A binder for this site on the hypersensitive response-inducing protein from Pleosporales faced a mixed chemical problem. Strands and loops presented aliphatic and aromatic side chains among small polar residues and charges of both signs, so covering the greasy parts also meant accommodating their polar neighbours. The starting binder, a helical protein of 78 residues, approached with its third and fourth helices.

Target sequence: MFAKSTILNLVAATAFAAPTPDNALTKDATPYVFSVSRFSSVCTAATCYYGFNVSATEGPSGEPSFTATGCGGSSVDPFKPCSTIGIDVPGNVETKEENLGRDVGANVFVKLSWRKDNIAYTLTGNQTVQHTGIDKEPFDFVITPKTITAVPDKA

Starting binder: DNREIIAKMSIEELQKFEPYLPPEDRELFRKLLRKRKKIIEEDPNYEDNPEFIRIRNVIIVILVNVLDDMERQQRRAA

The predicted pose of the binder on its target:
Amino acid sequence: MFAKSTILNLVAATAFAAPTPDNALTKDATPYVFSVSRFSSVCTAATCYYGFNVSATEGPSGEPSFTATGCGGSSVDPFKPCSTIGIDVPGNVETKEENLGRDVGANVFVKLSWRKDNIAYTLTGNQTVQHTGIDKEPFDFVITPKTITAVPDKA
Amino acid sequence: DNREIIAKMSIEELQKFEPYLPPEDRELFRKLLRKRKKIIEEDPNYEDNPEFIRIRNVIIVILVNVLDDMERQQRRAA
């Protein structure tokens, strides 16, 4: 009969995990988009007169939900705030239209700004669509945001 | 304010501006006036009609520039 001798070494193993890319794990999130409704734009020799509403649901990275109505103005105007903005954080919604001409259309911009946890965020997107003129019905489309900034607030 | 003046004009008063418009705007302007007339005739509450409001605002955009140019020319001639 052989006697079995067992030495129990209890060594705390430190798991040293190398960093791995997580690209495959990010594609299930519902994207954050600006939902534009009732867009119209009528162009004159001088400018285009445009209007729409825009909204978003809360995004996967904590982008806020909002509703904005009475977005509009002249295509020669800079970014302008919408007339009424419902958002649960300190924030603003500004819009503009760039007239790209009859053959290309209206480049519609939405800029969302908000503040949370002492960080000032902006999120901007644009989409080119057709001008309605006076004859086409106002229509809906989606803008996928392209540019985000996040800047710490100064106290 | 020229915006308020334009908003109160009759179709006959508005039609007098057509020769002074940029050529590009004249056909649009005639169409706007026809649509405006039709809405007024068909909708007893036309002042609250969103299409009427849009048409009126485009007419104002067209005519404000014309009136501002006329006022500038009068000041230079004086």

All structures and outcomes here were computed, and experiments might show different effects. Each variant carried swaps in the binder and was compared with the baseline, the best design up to that point.

## Positions 22, 31 and 58

With lysine in place of Pro22, methionine in place of Lys31 and serine in place of Val58, predicted binding was severely impaired. Pro22 had rested on target Ala45, Lys31 had lain against target Ile134 and paired with Asp135, and Val58 had covered target Val42 and Tyr49. The variant could not be placed reliably. Losing charge pairing and nonpolar cover together was a plausible cause, though no swap was isolated.

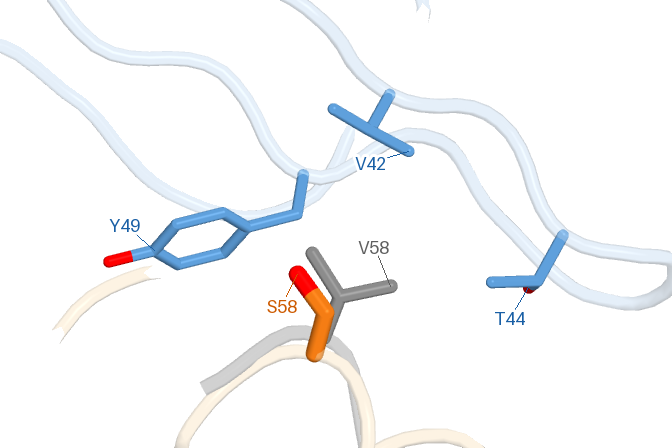
Serine in place of Val58, overlaid on the earlier pose near target Val42, Thr44 and Tyr49, with the old side chain gray, the new one orange and target residues blue. The close-ups each come from a single predicted structure, whose polar contacts are dashed; a bond that most other predictions lack is treated as absent in the text.

## Position 28

Alanine in place of Leu28 was flagged for a large predicted loss of affinity. From helix 3, the leucine had reached both Val42 and Ile134 on the target, and without it no dependable binding arrangement emerged. A methyl group was probably too short to fill this nonpolar space.

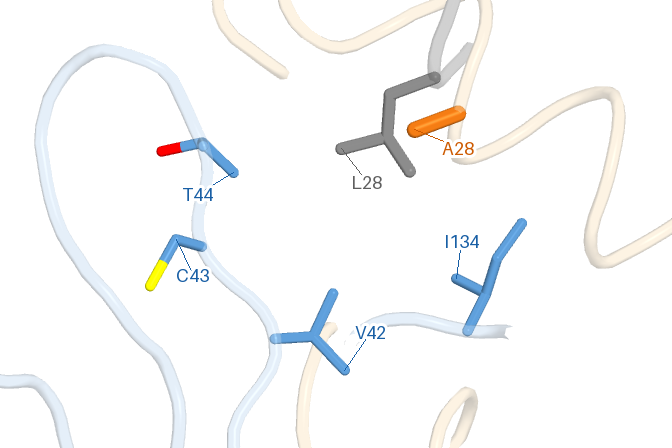
Alanine in place of Leu28, with target Val42, Thr44 and Ile134.

## Positions 57 and 61

For the variant with lysine in place of Asn57 and isoleucine in place of Val61, modelled binding was on par with the baseline. Both helix 4 positions still leaned on target Tyr49. The asparagine's hydrogen bond to it disappeared, while binder Asp25 gained a salt bridge to target Arg102. That hydrogen bond seemed dispensable or compensated, and the starting design stayed.

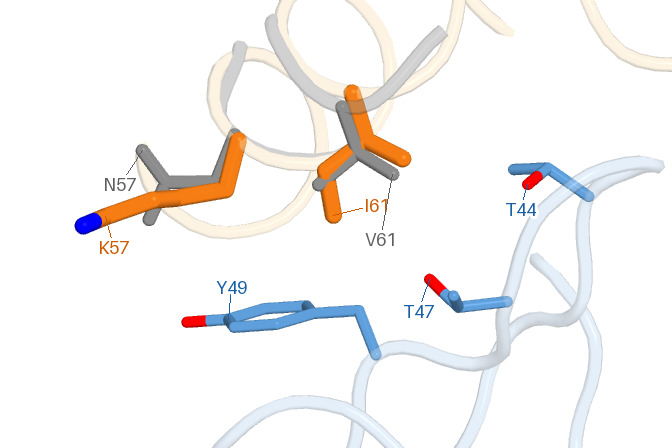
Lysine in place of Asn57 and isoleucine in place of Val61, with target Thr44, Thr47 and Tyr49.

## Positions 53 and 57

Glutamine in place of Ile53 and glycine in place of Asn57 moved predicted affinity up, and both were carried forward. Ile53 had made no lasting contact, and the glutamine only grazed target Tyr49. Glycine gave up the asparagine's hydrogen bond and most of its contact with that ring. These contacts did not explain the gain.

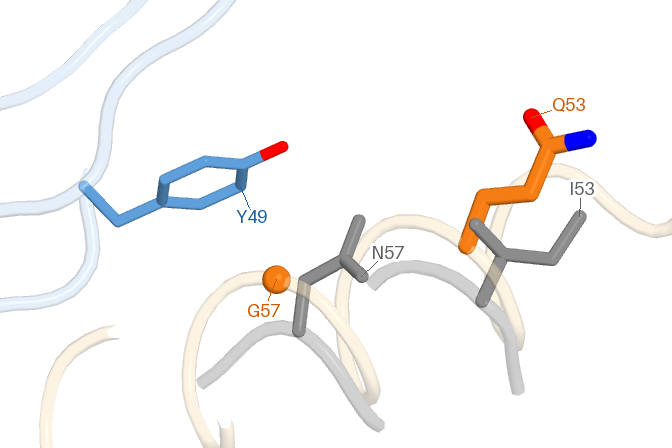
Glutamine in place of Ile53 and glycine in place of Asn57, beside target Tyr49.

## Position 50

Under glutamate in place of Pro50, computed binding improved, and the swap joined the baseline. The proline, early in helix 4, had not engaged the target. Glutamate formed a salt bridge with target Arg38, and binder Arg54 gained contact with target Pro138. Giving an exposed loop arginine an acidic partner was the likely benefit.

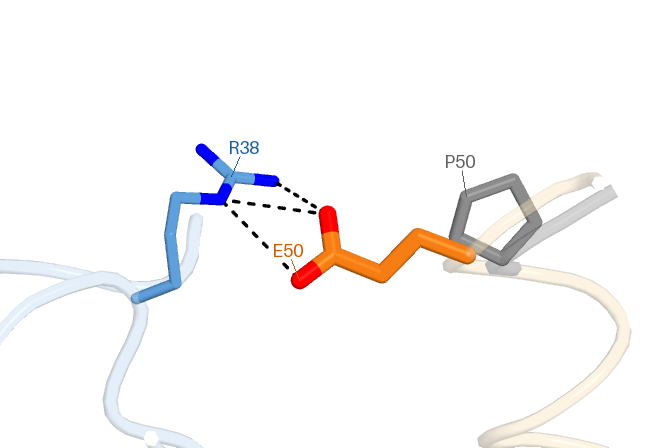
Glutamate in place of Pro50, with target Arg38.

## Positions 16 and 61

Glutamate in place of Lys16 and leucine in place of Val61 signalled a steep drop in predicted affinity, and were set aside. Position 16, in helix 2, stayed off the interface. The binder shifted, with Leu61 meeting target Ser40, Val42 and Tyr50 as well as the valine's partner, Tyr49. Binder Pro22 and Asp25 lost target Ala45, and Asp25 bonded to target Thr44 and Tyr49 instead. The new seating apparently fitted less well, despite the leucine's wider contacts.

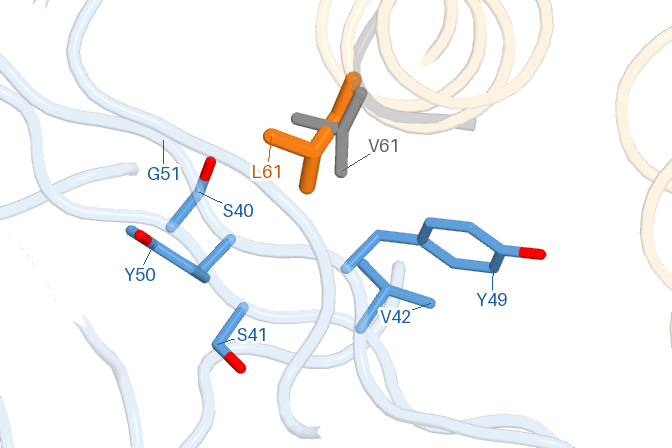
Leucine in place of Val61, with the old binder overlaid on the new pose, near target Ser40, Val42, Tyr49 and Tyr50.

## Positions 22, 61 and 65

The next variant had valine in place of Pro22, leucine in place of Val61 and proline in place of Asn65. Its predicted binding was stronger, making it the baseline. Leu61 now extended across target Thr47, Tyr49 and Ser74. Binder Leu28 gained target Thr44, and Arg54 settled against target Val42 and Tyr49. Val22 only brushed target Ala45, and Pro65 lost the asparagine's faint contact with target Ala46.

Fuller coverage of the strands may have helped, but the credit belonged to the set. Leucine at 61 had now appeared in both a loss and a gain, so its context seemed to matter.

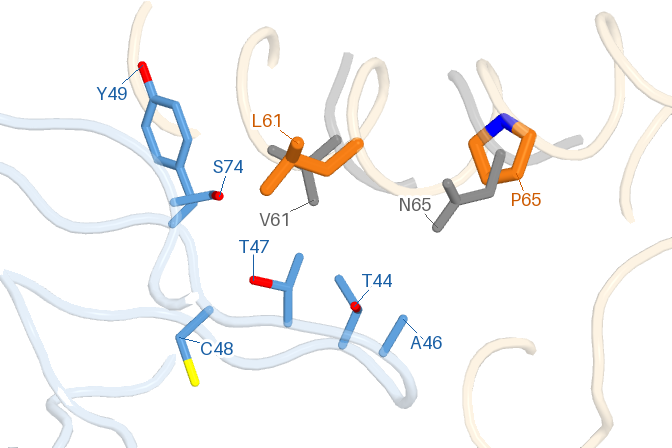
Leucine in place of Val61 and proline in place of Asn65, with target Ala46, Thr47, Tyr49 and Ser74.

## Positions 10, 11 and 69

Threonine in place of Ser10, asparagine in place of Ile11 and arginine in place of Asp69 left computed affinity flat, and were not kept. None of these positions engaged the target before or after. Binder Leu28 regained target Val42 and Ile134 without evident benefit.

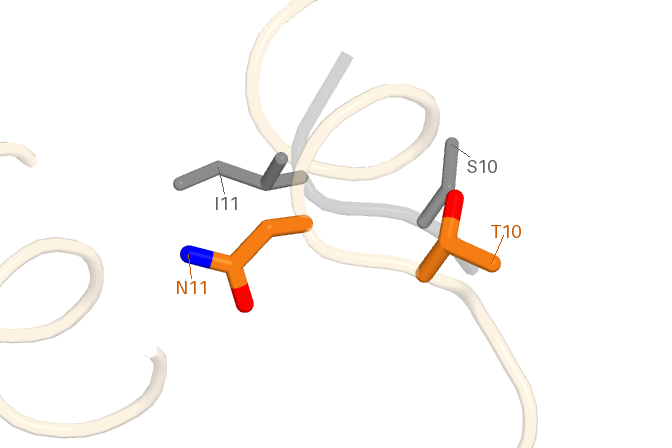
Threonine in place of Ser10 and asparagine in place of Ile11, with no target residue close enough to draw.

## Position 8

With arginine in place of Lys8, predicted binding was preserved and the baseline stood. The swap conserved a positive charge in helix 1, where neither side chain reached the target.

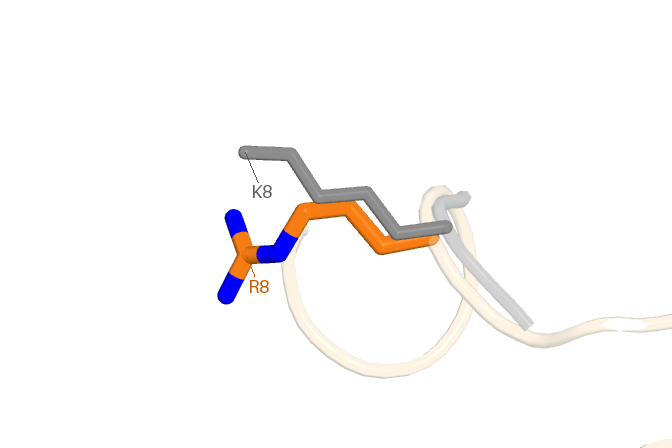
Arginine in place of Lys8, with no target residue nearby.

## Positions 10 and 69

Threonine in place of Ser10 and arginine in place of Asp69, this time retaining Ile11, registered as neutral for predicted affinity. Both remained off the interface. Binder Leu28 picked up target Val42 and Leu61 let go of target Ser74, adjustments that left the baseline standing.

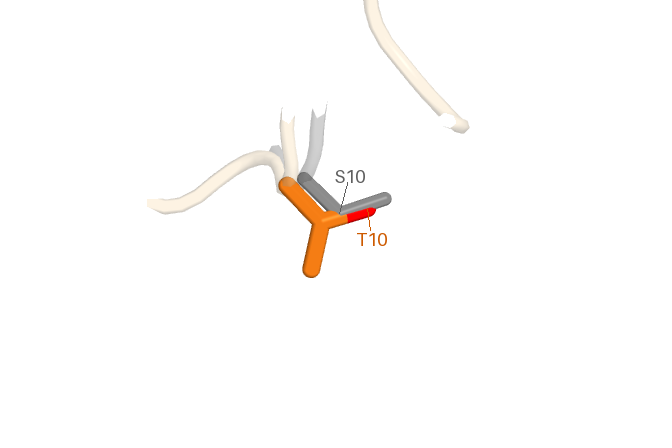
Threonine in place of Ser10, with no target residue in drawing range.

## Positions 24, 28 and 61

For lysine in place of Glu24, methionine in place of Leu28 and methionine in place of Leu61, modelled binding was far weaker than the baseline's. Lys24 lost the glutamate's light contacts with target Ala45 and Arg102. Met28 traded target Thr44 for Val42, while Met61 kept target Thr47 and Tyr49 but exchanged Ser74 for Thr44 and Cys48. Binder Arg54 left target Val42 and Tyr49, and Ile55 left target Ile134. Flexible methionines may have seated the helices poorly, or the new positive charge may have been unwelcome near target Arg102.

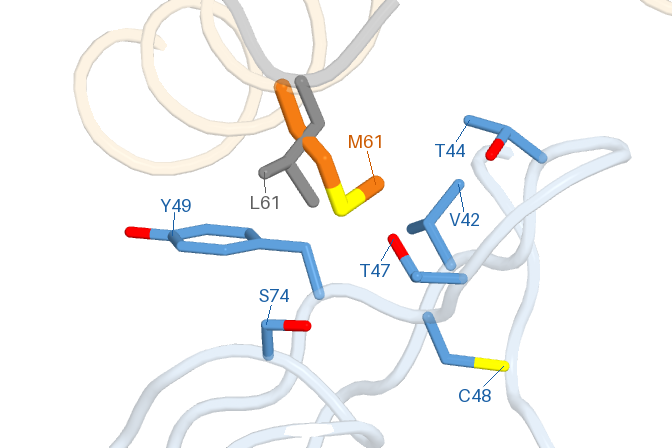
Methionine in place of Leu61, with target Thr44, Thr47, Cys48, Tyr49 and Ser74.

## Positions 35, 55 and 58

Arginine in place of Lys35, valine in place of Ile55 and alanine in place of Val58 sent predicted affinity sharply down. Arg35 still lay against target Ile134 but lost the salt bridge to Asp135. Val55 no longer reached target Ile134, and Ala58 kept target Val42 but lost Tyr49. Binder Arg54 left those strand residues and came near the like charge of target Arg38. Thinner nonpolar packing and poorer charge pairing could both have contributed.

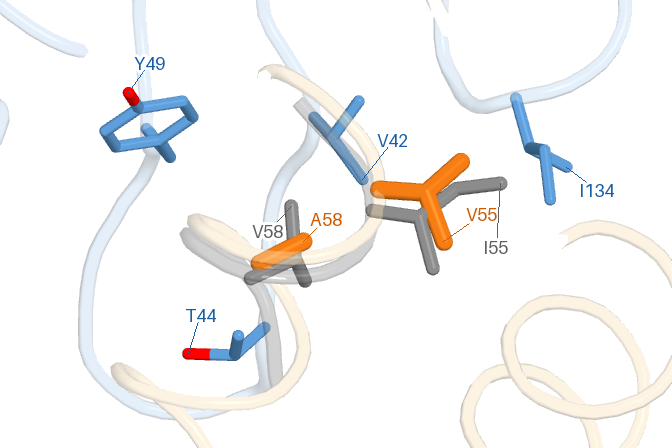
Valine in place of Ile55 and alanine in place of Val58, with target Val42, Tyr49 and Ile134.

## Positions 24 and 50

Under valine in place of Glu24 and aspartate in place of Glu50, computed binding was badly impaired. Val24 sat more firmly on target Ala45 but removed an acid near target Arg102. Asp50 retained the salt bridge to target Arg38, yet binder Arg54 left target Val42 and approached that same arginine, and Leu61 lost target Ser74. The shorter acid may have drawn like charges together, although the loss of Glu24 was an equally open explanation.

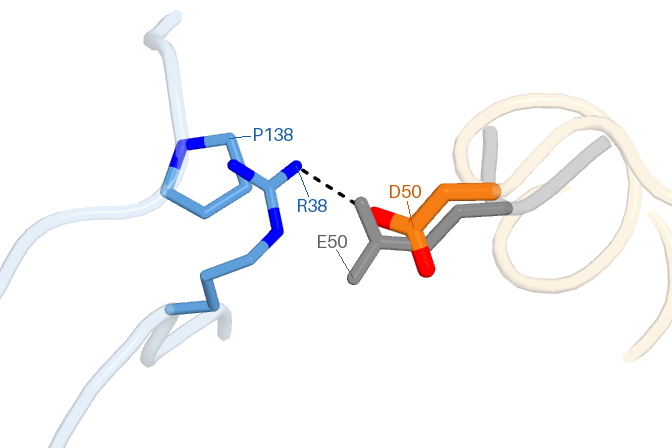
Aspartate in place of Glu50, with target Arg38 and Pro138.

## Positions 39 and 51

Valine in place of Ile39 and aspartate in place of Glu51 were flagged as making little difference to predicted affinity, and were not adopted. Position 39 stayed clear of the target, and Asp51 lost a marginal contact with target Ile134. Binder Ile55 also released that residue, but Leu28 gained it along with target Val42, perhaps compensating.

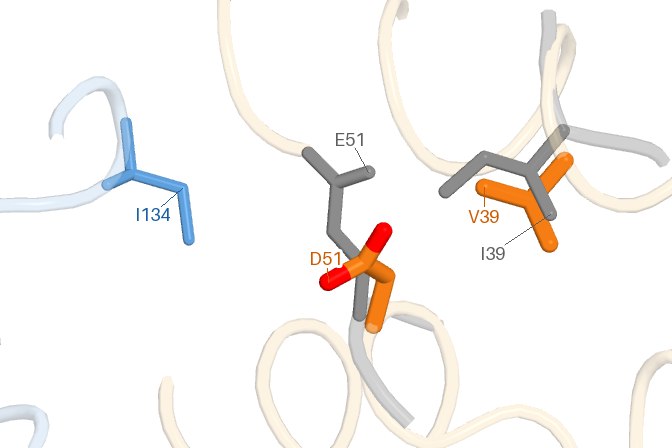
Valine in place of Ile39 and aspartate in place of Glu51, with target Ile134.

## Position 31

The variant with histidine in place of Lys31 matched the baseline in modelled binding and did not replace it. The lysine's salt bridge to target Asp135 and contact with Ile134 gave way to a hydrogen bond and packing against Asp135. A polar partner for that acid appeared sufficient here.

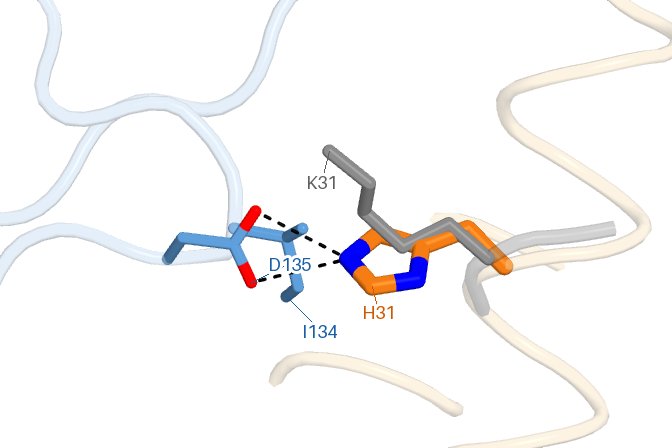
Histidine in place of Lys31, with target Ile134 and Asp135.

## Positions 16 and 68

Glutamate in place of Lys16 and glutamate in place of Asp68 kept predicted affinity level, and the baseline was unchanged. Neither position contacted the target, though binder Leu28 gained target Ile134. Glu16 was therefore tolerated here, so the earlier loss with Leu61 may have depended on that combination or its background.

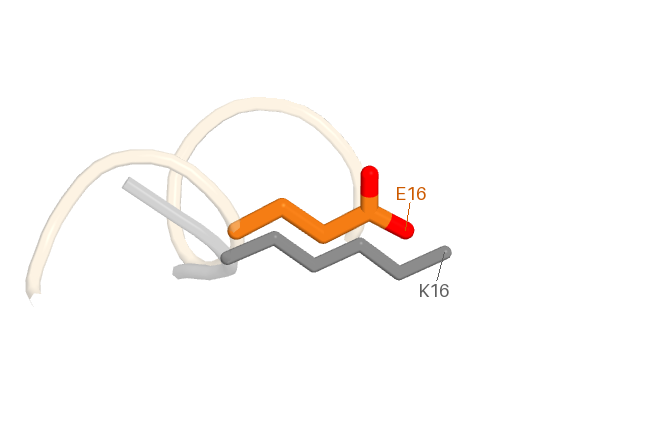
Glutamate in place of Lys16, with no target residue close by.

## Positions 50, 53 and 61

With proline in place of Glu50, isoleucine in place of Gln53 and valine in place of Leu61, all returns to starting residues, predicted binding was impaired. The salt bridge to target Arg38 vanished, Ile53 lost the light touch on target Tyr49, and Val61 held target Thr47 and Tyr49 but missed Ser74. Binder Arg54 left target Val42 and Tyr49, while Leu28 moved from target Thr44 to Val42 and Ile134. The result supported the baseline's residues as a group.

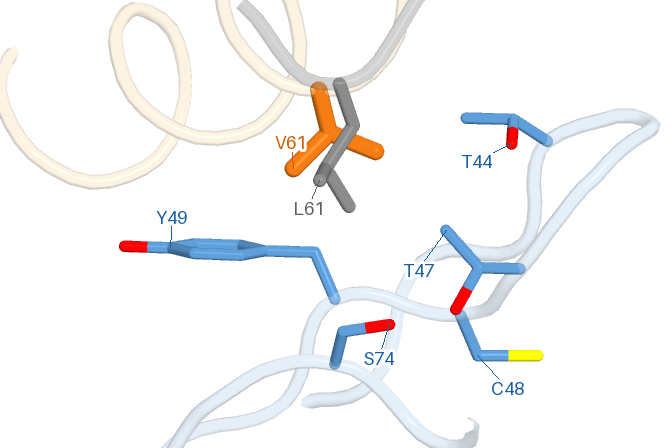
Valine in place of Leu61, with target Thr47, Tyr49 and Ser74.

## Positions 21 and 48

Valine in place of Leu21 and glutamine in place of Asp48 showed no clear effect on computed affinity and were not kept. Both sat in binder loops without lasting target contact, which probably explained the tolerance.

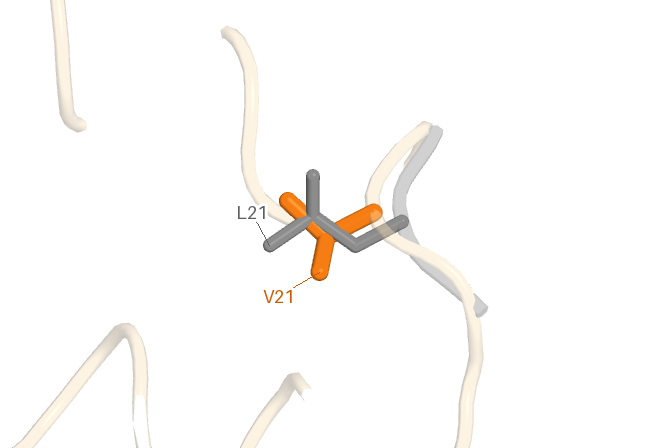
Valine in place of Leu21, with no target residue near enough to show.

## Position 75

For lysine in place of Arg75, predicted binding was comparable to the baseline's, so the arginine stayed. Near the end of helix 4, both basic side chains remained away from the target.

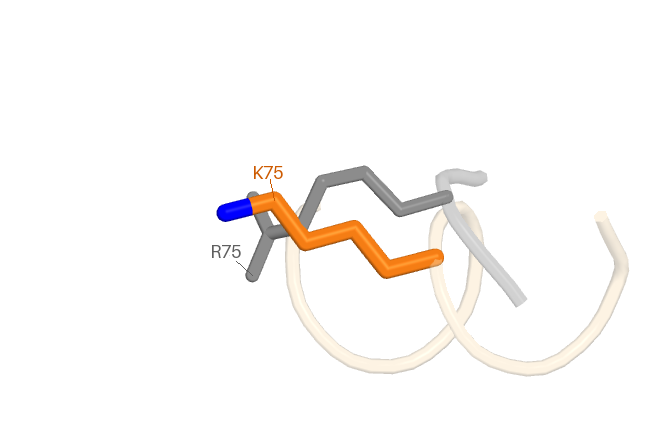
Lysine in place of Arg75, with no target residue within drawing distance.

## What the predictions favored

The best design combined Val22, Glu50, Gln53, Gly57, Leu61 and Pro65. It had a confidently modelled interface and far better predicted binding than the start.

Final binder: DNREIIAKMSIEELQKFEPYLVPEDRELFRKLLRKRKKIIEEDPNYEDNEEFQRIRGVIILILVPVLDDMERQQRRAA

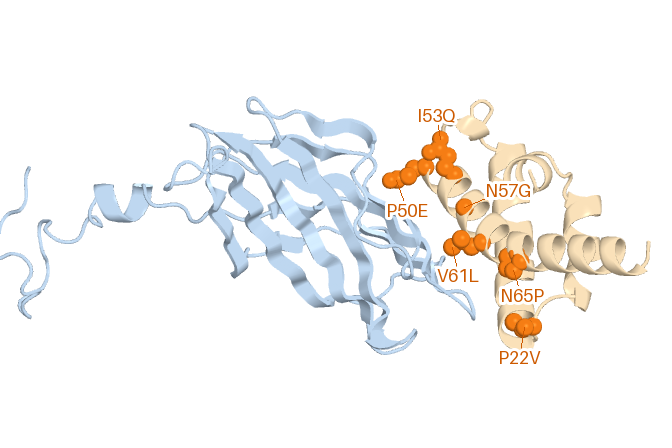
The final complex, with the target pale blue, the binder pale orange and side chains that differ from the start as orange spheres.

The predictions favored substantial aliphatic side chains at the centre: binder Val58 over target Val42 and Tyr49, Leu61 across target Thr47, Tyr49 and Ser74, Leu28 and Ile62 at target Thr44, and Leu32 and Ile55 against target Ile134. Binder Arg54 added cover on the strands, while position 57 needed no hydrogen bond to target Tyr49.

Around the edge, they favored glutamate at binder position 50 for target Arg38, lysine at 35 and lysine or histidine at 31 for target Asp135, and Asp25 bonded to the backbone of target Ala45. Swaps confined to positions off the interface offered little.

The clearest thing to avoid was cutting Leu28 down to alanine. Shrinking Val58, replacing Glu24, putting methionines at 28 and 61, and letting binder Arg54 approach target Arg38 also accompanied large predicted losses, though always alongside other changes.